The target was a DUF86 domain-containing protein from the Patescibacteria group, possibly a single domain of it, with the sequence: MKKDVFVFFEHILDSIEKVEQYLAGKKKDEFVSSDILQDALVRRLEIIGEATRNIPESARIRYPNVPWQDISDMRNKLIHEYFIVDLDVVWNVIETDLPVLKRQILEILRAERTT

The starting binder was a nanobody (VHH): QVQLQESGGGLVQAGGSLTLSCAVSGLTSSIRAVGWFRQAPGKEREFVAAINWDDGSTYYTDSVKGRFTISRDNAKNTVFLQMNSLKPEDTAVYYCAAKPFSLYLDYSDPETYNYWGQGTQVTVSS

A model of the two together, with the target as the first chain:
């Protein structure tokens, strides 16, 4: 796998880890009441989507269980008409989806480094 | 932020047909899928069918394959469950449910659906 493709996987992992740091010890109510936290978390999800858009099709085909298109489209799913952020979707992605994605990215990085 | 209202339930004889409707309103752009679940007395809710809101793909539990069809009227944000060849075992309260956007999909797990209708009774007499 090309060197620059590893960088995009590492950007995804770094952004997931930053989400975890920003939310350490916080509940959904704290997220809903904090504009700064909302902005920071939405920005991290957008970075994950952008990094994913830079991953070439050849890498995507090797790992078909990763939902590449949905990750790439994440901004469009988080921000509705009139630029409203759907906080329930943001929270759901963070709480239920990011742990799975993190595991998949870690396995990709391990598999590609050992070969 | 999403509301769901079922209609079309009722009493029908075995072998008959019935169409359920689910009107979906609110922030429908945040929906990944709409599904039908059913709950018979003394049983847990079970998955019946789902339709993906983006691409229209459909999913069915094995016991209804070939008899039930889920579809969507995009113009009205209405989901239909066409139930043919009904059996007494299909007797249940049928719930329409909506699943928010997520990266990883399990259409059959009711815990992943955040929005629920009130239910409509379907009774199939022998």
């Amino acid at each position: 796998m090309k060197k620059d493709v590893f960088v995009f996987f590492e950007h995804i992992l770094d952004s997931i880890e930053k989400v975890e740091q920003y939310l350490a010890g916080k509940k959904k109510d704290e997220f809903v009441s904090s504009d700064i936290l909302q902005d920071a978390l939405v920005r991290r999800l957008e970075i994950i989507g952008e990094a994913t858009r830079n991953i070439p099709e050849s890498a995507r085909i090797r790992y078909p269980n990763v939902p590449w298109q949905d990750i790439s489209d994440m901004r469009n799913k988080l921000i509705h008409e009139y630029f409203i952020v759907d906080l329930d979707v943001v929270w759901n992605v963070i709480e239920t989806d990011l742990p799975v994605l993190k595991r998949q990215i870690l396995e990709i990085l391990r598999a590609e480094r050992t070969t | 932020q999403v509301q769901l209202q079922e209609s079309g339930g009722g009493l029908v004889q075995a072998g008959g047909s019935l169409t359920l409707s689910c009107a979906v309103s609110g922030l429908t752009s945040s929906i990944r899928a709409v599904g039908w679940f059913r709950q018979a007395p003394g049983k847990e809710r079970e998955f019946v069918a789902a339709i993906n809101w983006d691409d229209g793909s459909t999913y069915y539990t094995d016991s209804v394959k070939g008899r039930f069809t889920i579809s969507r009227d995009n113009a009205k944000n209405t989901v239909f469950l066409q139930m043919n060849s009904l059996k007494p075992e299909d007797t249940a309260v049928y719930y329409c449910a909506a699943k928010p956007f997520s990266l990883y999909l399990d259409y059959s797990d009711p815990e992943t659906y955040n929005y629920w209708g009130q239910g409509t009774q379907v009774t199939v007499s022998s």

Both chains were numbered sequentially, without an antibody numbering scheme. The site lay mainly on target helices, where the nonpolar I71, M74, V89, V93, V100 and L101 mixed with the polar D70, K77, D88, N92, D97 and Q104, alongside loop residues N65, P67, H80 and D86. The binder's CDR3 rested F101, L103 and Y104 on this surface. From CDR1 and CDR2, S29, S30, R32 and D54 made polar contacts with target H80, D86, D70 and K77, respectively.

All structures were computed, and every verdict on binding came from a prediction about the interface, never a measurement. Each mutant was compared with the reference, the best design up to that point.

N114→H, in CDR3, was expected to help. The asparagine had no stable contact, whereas histidine hydrogen-bonded to target D88 and N92 and lay against N92, probably because its ring reached farther. Binder P100 also settled against N92, although Y104 lost a hydrogen bond to the target backbone. This mutant became the reference.

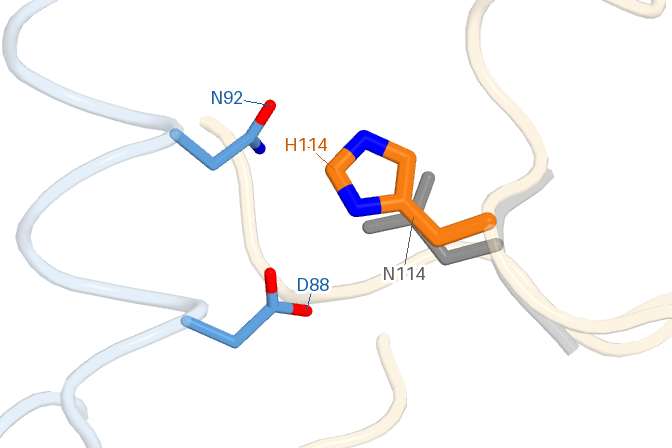
N114→H beside target D88 and N92, with the old side chain in gray, the new one in orange and target residues in blue. Each close-up shows one of several predicted models, with close polar atoms joined by dashes; the discussion ignores those that don't recur across predictions.

S30→N/D54→N/S102→T was expected to hurt. N30 kept the hydrogen bond to target D86 and added one to the K77 backbone, while T102 remained as peripheral as the serine. Neutral N54 gave up the salt bridge to K77, a plausible but unisolated cause.

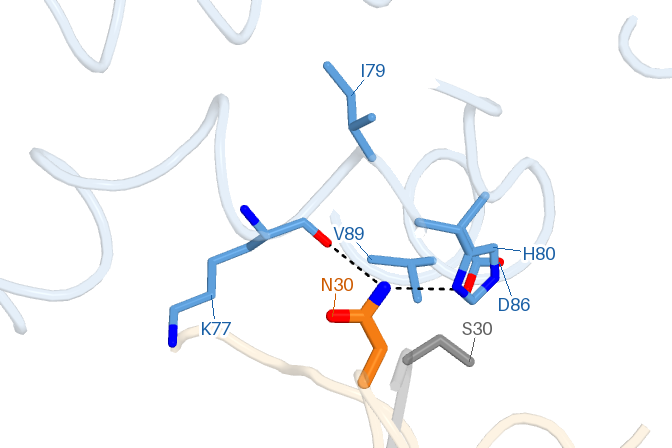
S30→N near target K77, H80 and D86.

L103→G was expected to hurt severely. The leucine had nestled against target D70, I71, M74 and D97, and without it no reliable binding pose emerged. Glycine removes the side chain and loosens the backbone, so this residue probably served as an anchor.

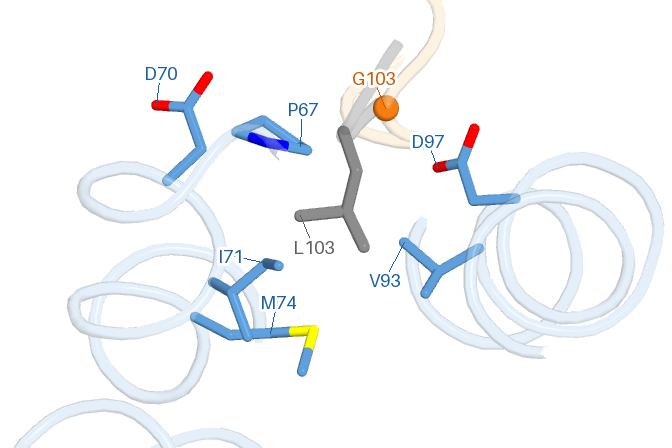
L103→G laid onto the earlier design's pose, near target D70, I71, M74 and D97.

For S30→T/L103→Y/Y104→K, the expectation was also serious harm. The complex could not be modelled with confidence. Tyrosine may have been too bulky for the leucine's place, and lysine ill suited to the patch around target P67, V100 and L101, but the effects could not be separated.

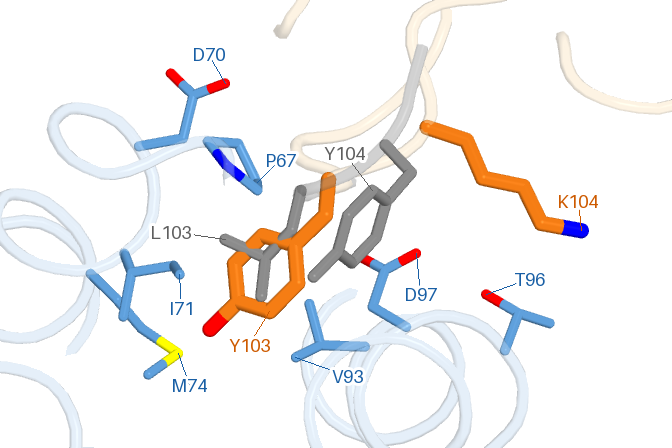
L103→Y/Y104→K near target P67, I71, M74 and D97.

S30→Q/F101→W/L103→H was expected to hurt greatly. Again the pose was uncertain, leaving no new contacts to inspect. The shared loss of binder L103 in these three mutants suggested that target I71 and M74 suited an aliphatic partner, though the other replacements may have contributed.

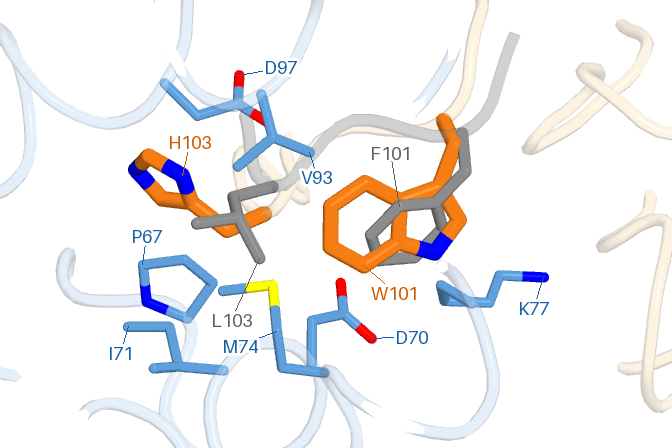
F101→W/L103→H near target D70, I71, M74 and V93.

With S29→N/R32→K/Y104→H, predicted binding suffered badly. K32 preserved the salt bridge to target D70, and N29 traded the bond to H80 for a backbone bond to K77. H104 bonded to target D97 but lost the tyrosine's packing on P67, V100, L101 and Q104. A few contacts formed elsewhere, while others to target D86 and N92 disappeared. The smaller, more polar ring probably covered the patch poorly.

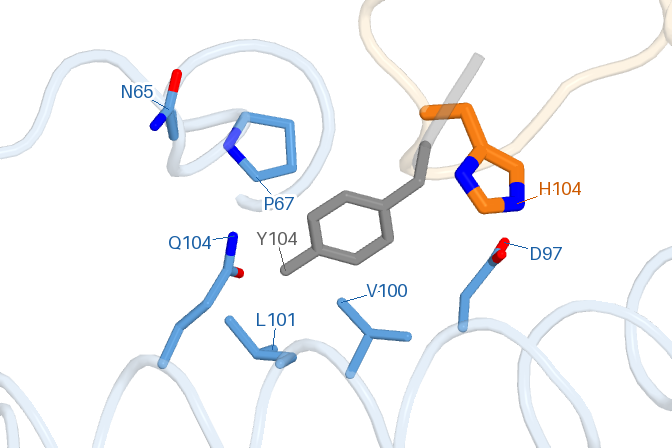
Y104→H near target P67, D97, V100, L101 and Q104.

L27→V/T28→Y/F101→W was expected to help. The larger W101 retained the phenylalanine's contacts with target D70, K77, V89, N92 and V93 and also reached M74. In CDR1, V27 stayed out of contact, the Y28 backbone took over from S29 in bonding to target H80, and S30 engaged K77. No single replacement could be credited, and all three passed into the new reference.

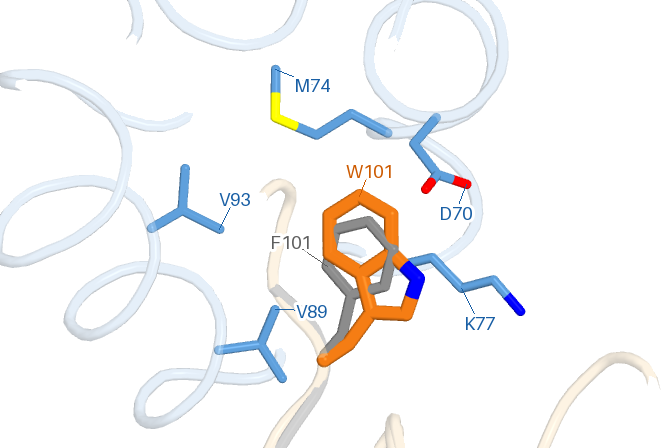
F101→W among target D70, M74, K77, V89 and V93.

Y28→L/Y104→K was expected to hurt substantially. L28 maintained the backbone bond to target H80, but K104 only grazed T96 and D97, surrendering the tyrosine's packing and hydrogen bonds. Binder L103 also slipped off target M74. A nearby acid apparently did not make lysine a substitute for the ring.

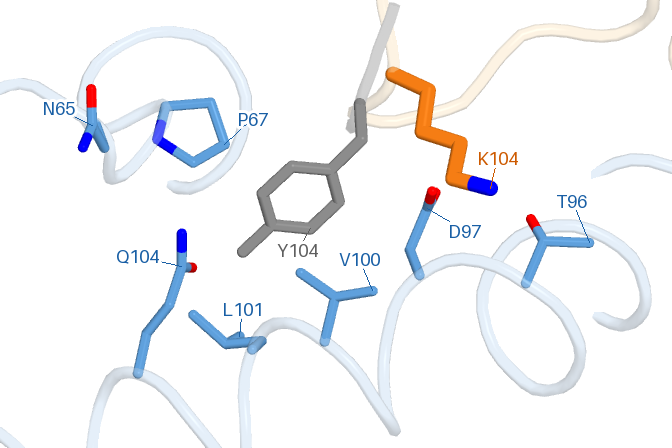
Y104→K near target P67, T96, D97 and V100.

On its own, Y104→V was expected to hurt. Valine held on to target D97 but lost P67, V100, L101 and Q104, and binder L103 again left M74. Being nonpolar seemed insufficient without the tyrosine's reach and hydroxyl.

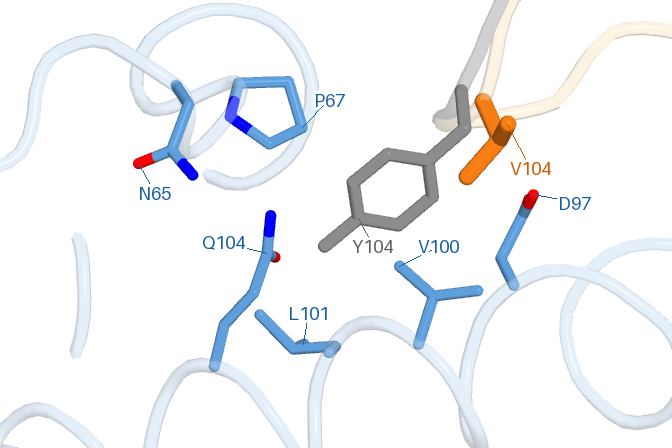
Y104→V near target P67, D97, V100, L101 and Q104.

R32→V/Y104→W was likewise expected to hurt. Tryptophan covered the same target residues as tyrosine, but exchanged its hydrogen bonds for one to the N65 backbone. V32 abolished the salt bridge to target D70. Either polar loss could have been responsible.

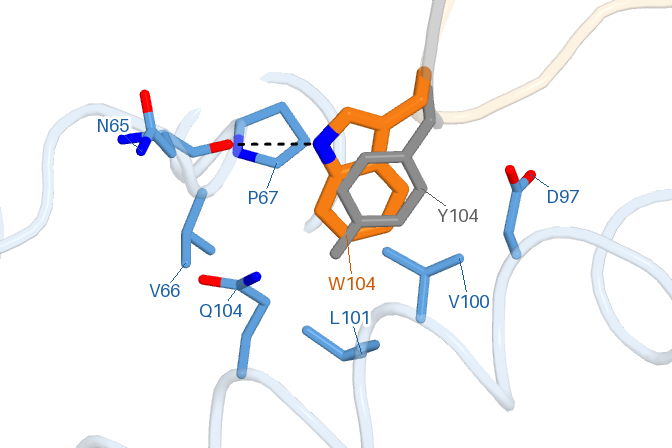
Y104→W near target N65, P67, V100, L101 and Q104.

The double reversion W101→F/H114→N was expected to hurt. Phenylalanine no longer reached target M74, and asparagine lost the histidine's contacts with D88 and N92. The result agreed with the earlier gain from H114, without isolating it.

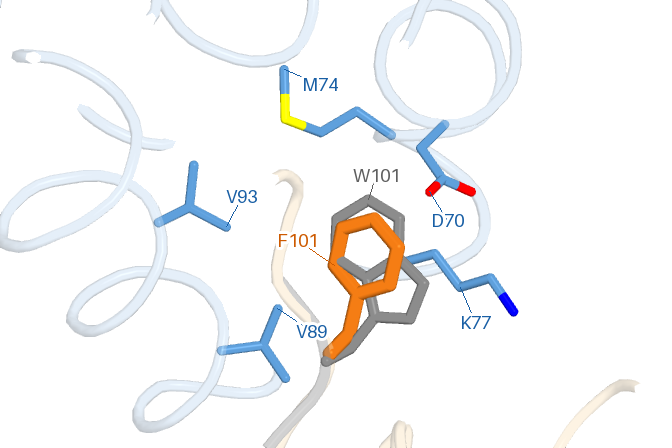
W101→F among target D70, M74, K77, V89 and V93.

Y28→F was expected to make little difference. The backbone bond to target H80, which needs no particular side chain, persisted. The ring's new packing on H80, E81 and I84 brought no clear advantage, and the reference kept its tyrosine.

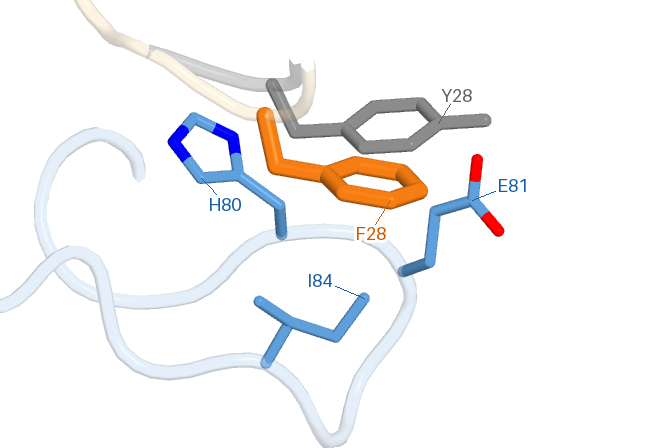
Y28→F beside target H80, E81 and I84.

S30→V/W101→K/Y115→L was expected to be very damaging. No dependable pose was found. The replacements removed the hydroxyls that had bonded to target K77 and D88, and put a positive charge where the ring had met V89, V93 and K77. Any of these could have mattered.

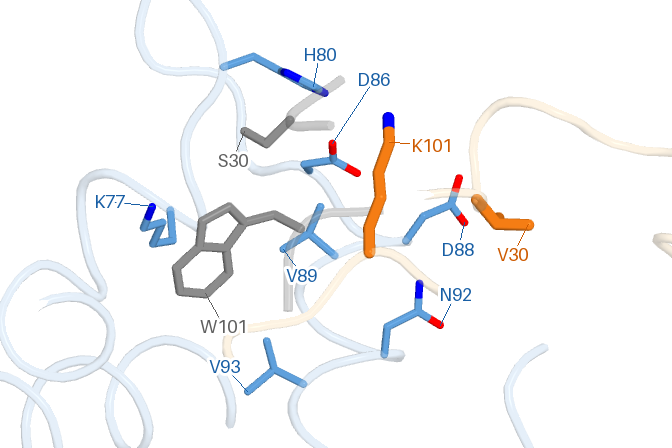
S30→V/W101→K near target K77, D86, V89 and V93.

K99→G/L105→P, in CDR3, was expected to help. Neither position made steady contact before or after. Elsewhere, binder L103 lost target M74 and binder D54 approached the like-charged D70, so the contacts did not explain the gain. Glycine and proline may have favored a suitable loop shape. Both were carried into the new reference.

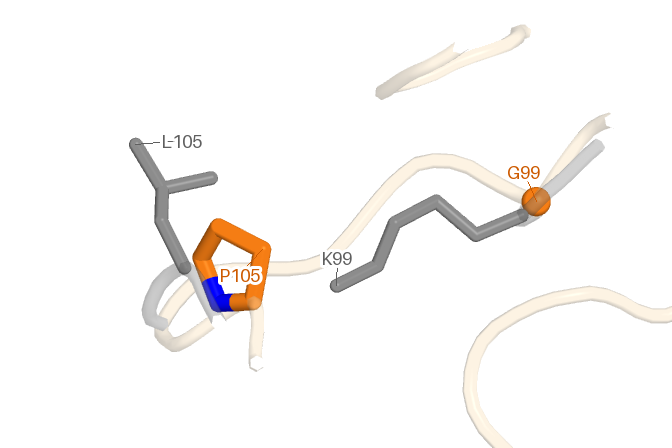
K99→G/L105→P, with no target residue close enough to be drawn.

W101→F, now alone, was expected to leave binding about the same. Only the contact with target M74 was lost, so either ring seemed adequate. This pointed to H114→N as the likelier cost in the double reversion, although the background had since changed. The reference retained tryptophan.

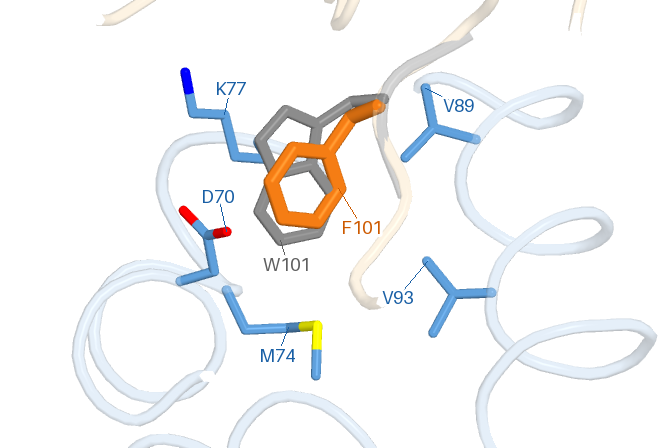
W101→F near target M74, K77, V89 and V93.

S29→V/P100→V/Y104→R was expected to hurt considerably. V29 lost the serine's hydrogen bond to target D86, while the binder's new V100 kept the proline's packing and added contacts with V89 and N92. R104 reached target N65 and P67 but abandoned D97, V100, L101 and Q104. Binder H114 also lost its bond to D88, so the damage was probably spread across the interface.

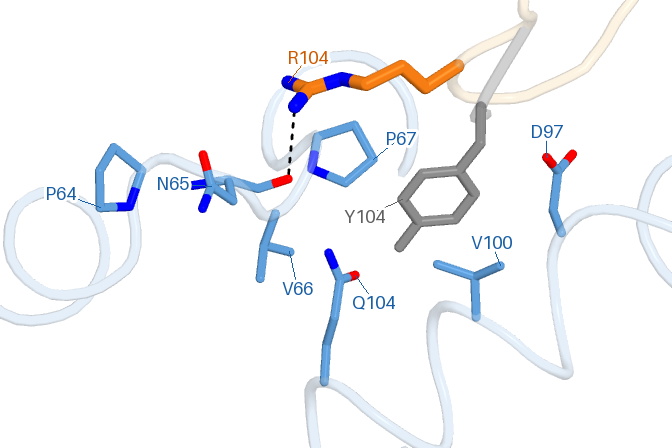
Y104→R near target N65, P67, D97 and V100.

Heavy harm was expected from P100→V/Y104→I. Isoleucine touched target P67 and V100 and kept the backbone bond to D97, but missed L101 and Q104. As in the previous mutant, binder H114 lost D88, hinting that removing the rigid proline disturbed the loop as well.

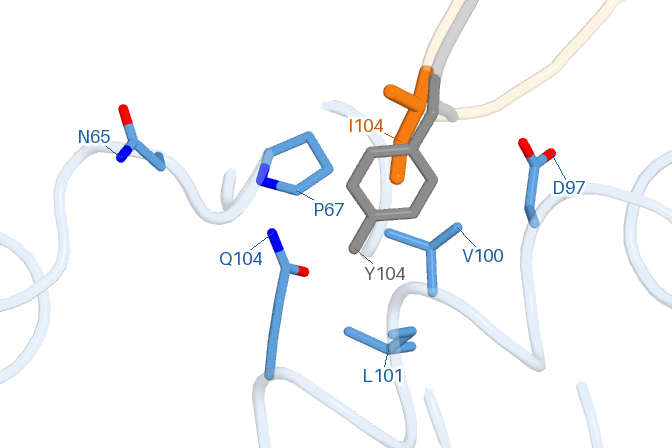
Y104→I near target P67, D97, V100, L101 and Q104.

S29→R was expected to have little effect. The hydrogen bond to target D86 became a salt bridge, whose benefit may have been offset by the cost of ordering and desolvating a long side chain. The reference was unchanged.

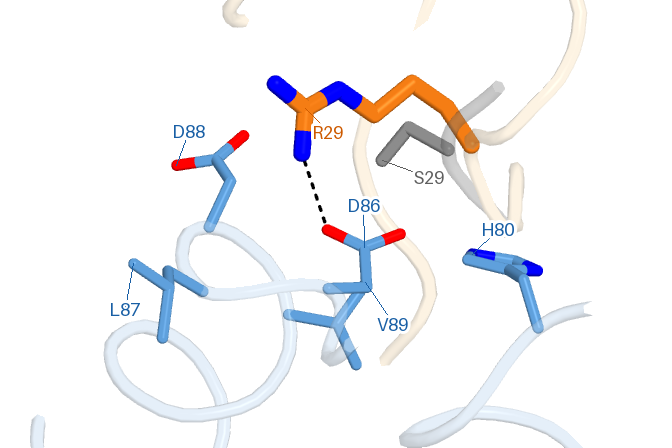
S29→R near target H80, D86 and D88.

The best design overall carried L27→V/T28→Y/K99→G/F101→W/L105→P/N114→H. It had a confidently modelled interface and was predicted to bind far better than the start. Its sequence was: QVQLQESGGGLVQAGGSLTLSCAVSGVYSSIRAVGWFRQAPGKEREFVAAINWDDGSTYYTDSVKGRFTISRDNAKNTVFLQMNSLKPEDTAVYYCAAGPWSLYPDYSDPETYHYWGQGTQVTVSS

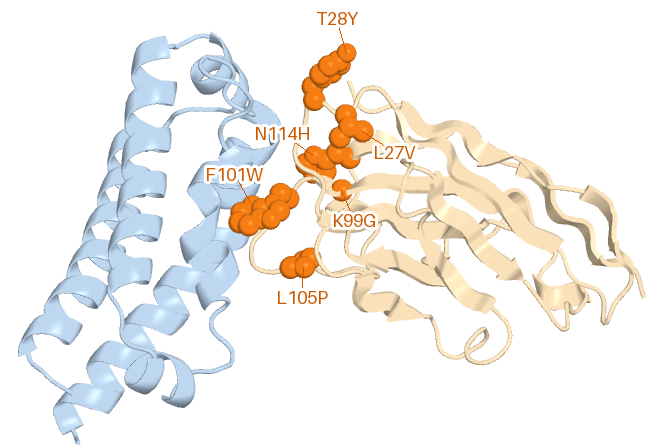
The final complex, with the target in pale blue, the binder in pale orange and side chains differing from the start as orange spheres.

For this target, the predictions favored a core of three CDR3 side chains: an aromatic ring, F or W, at binder position 101 over target V89 and V93; leucine at 103 against I71; and tyrosine at 104, spanning target P67, V100 and L101 and bonding to Q104. Around this core they favored histidine at 114 facing target D88, and the G99/P105 pair despite its lack of contacts. Binder R32, D54, P100 and Y115 appeared worth keeping, the first two for their salt bridges and the others for contacting D88, though none was tested alone. Positions 28 and 29 tolerated phenylalanine and arginine, respectively. The changes to avoid were those that displaced L103 or Y104, since every such mutant was predicted to bind worse, and probably a positive charge at 101.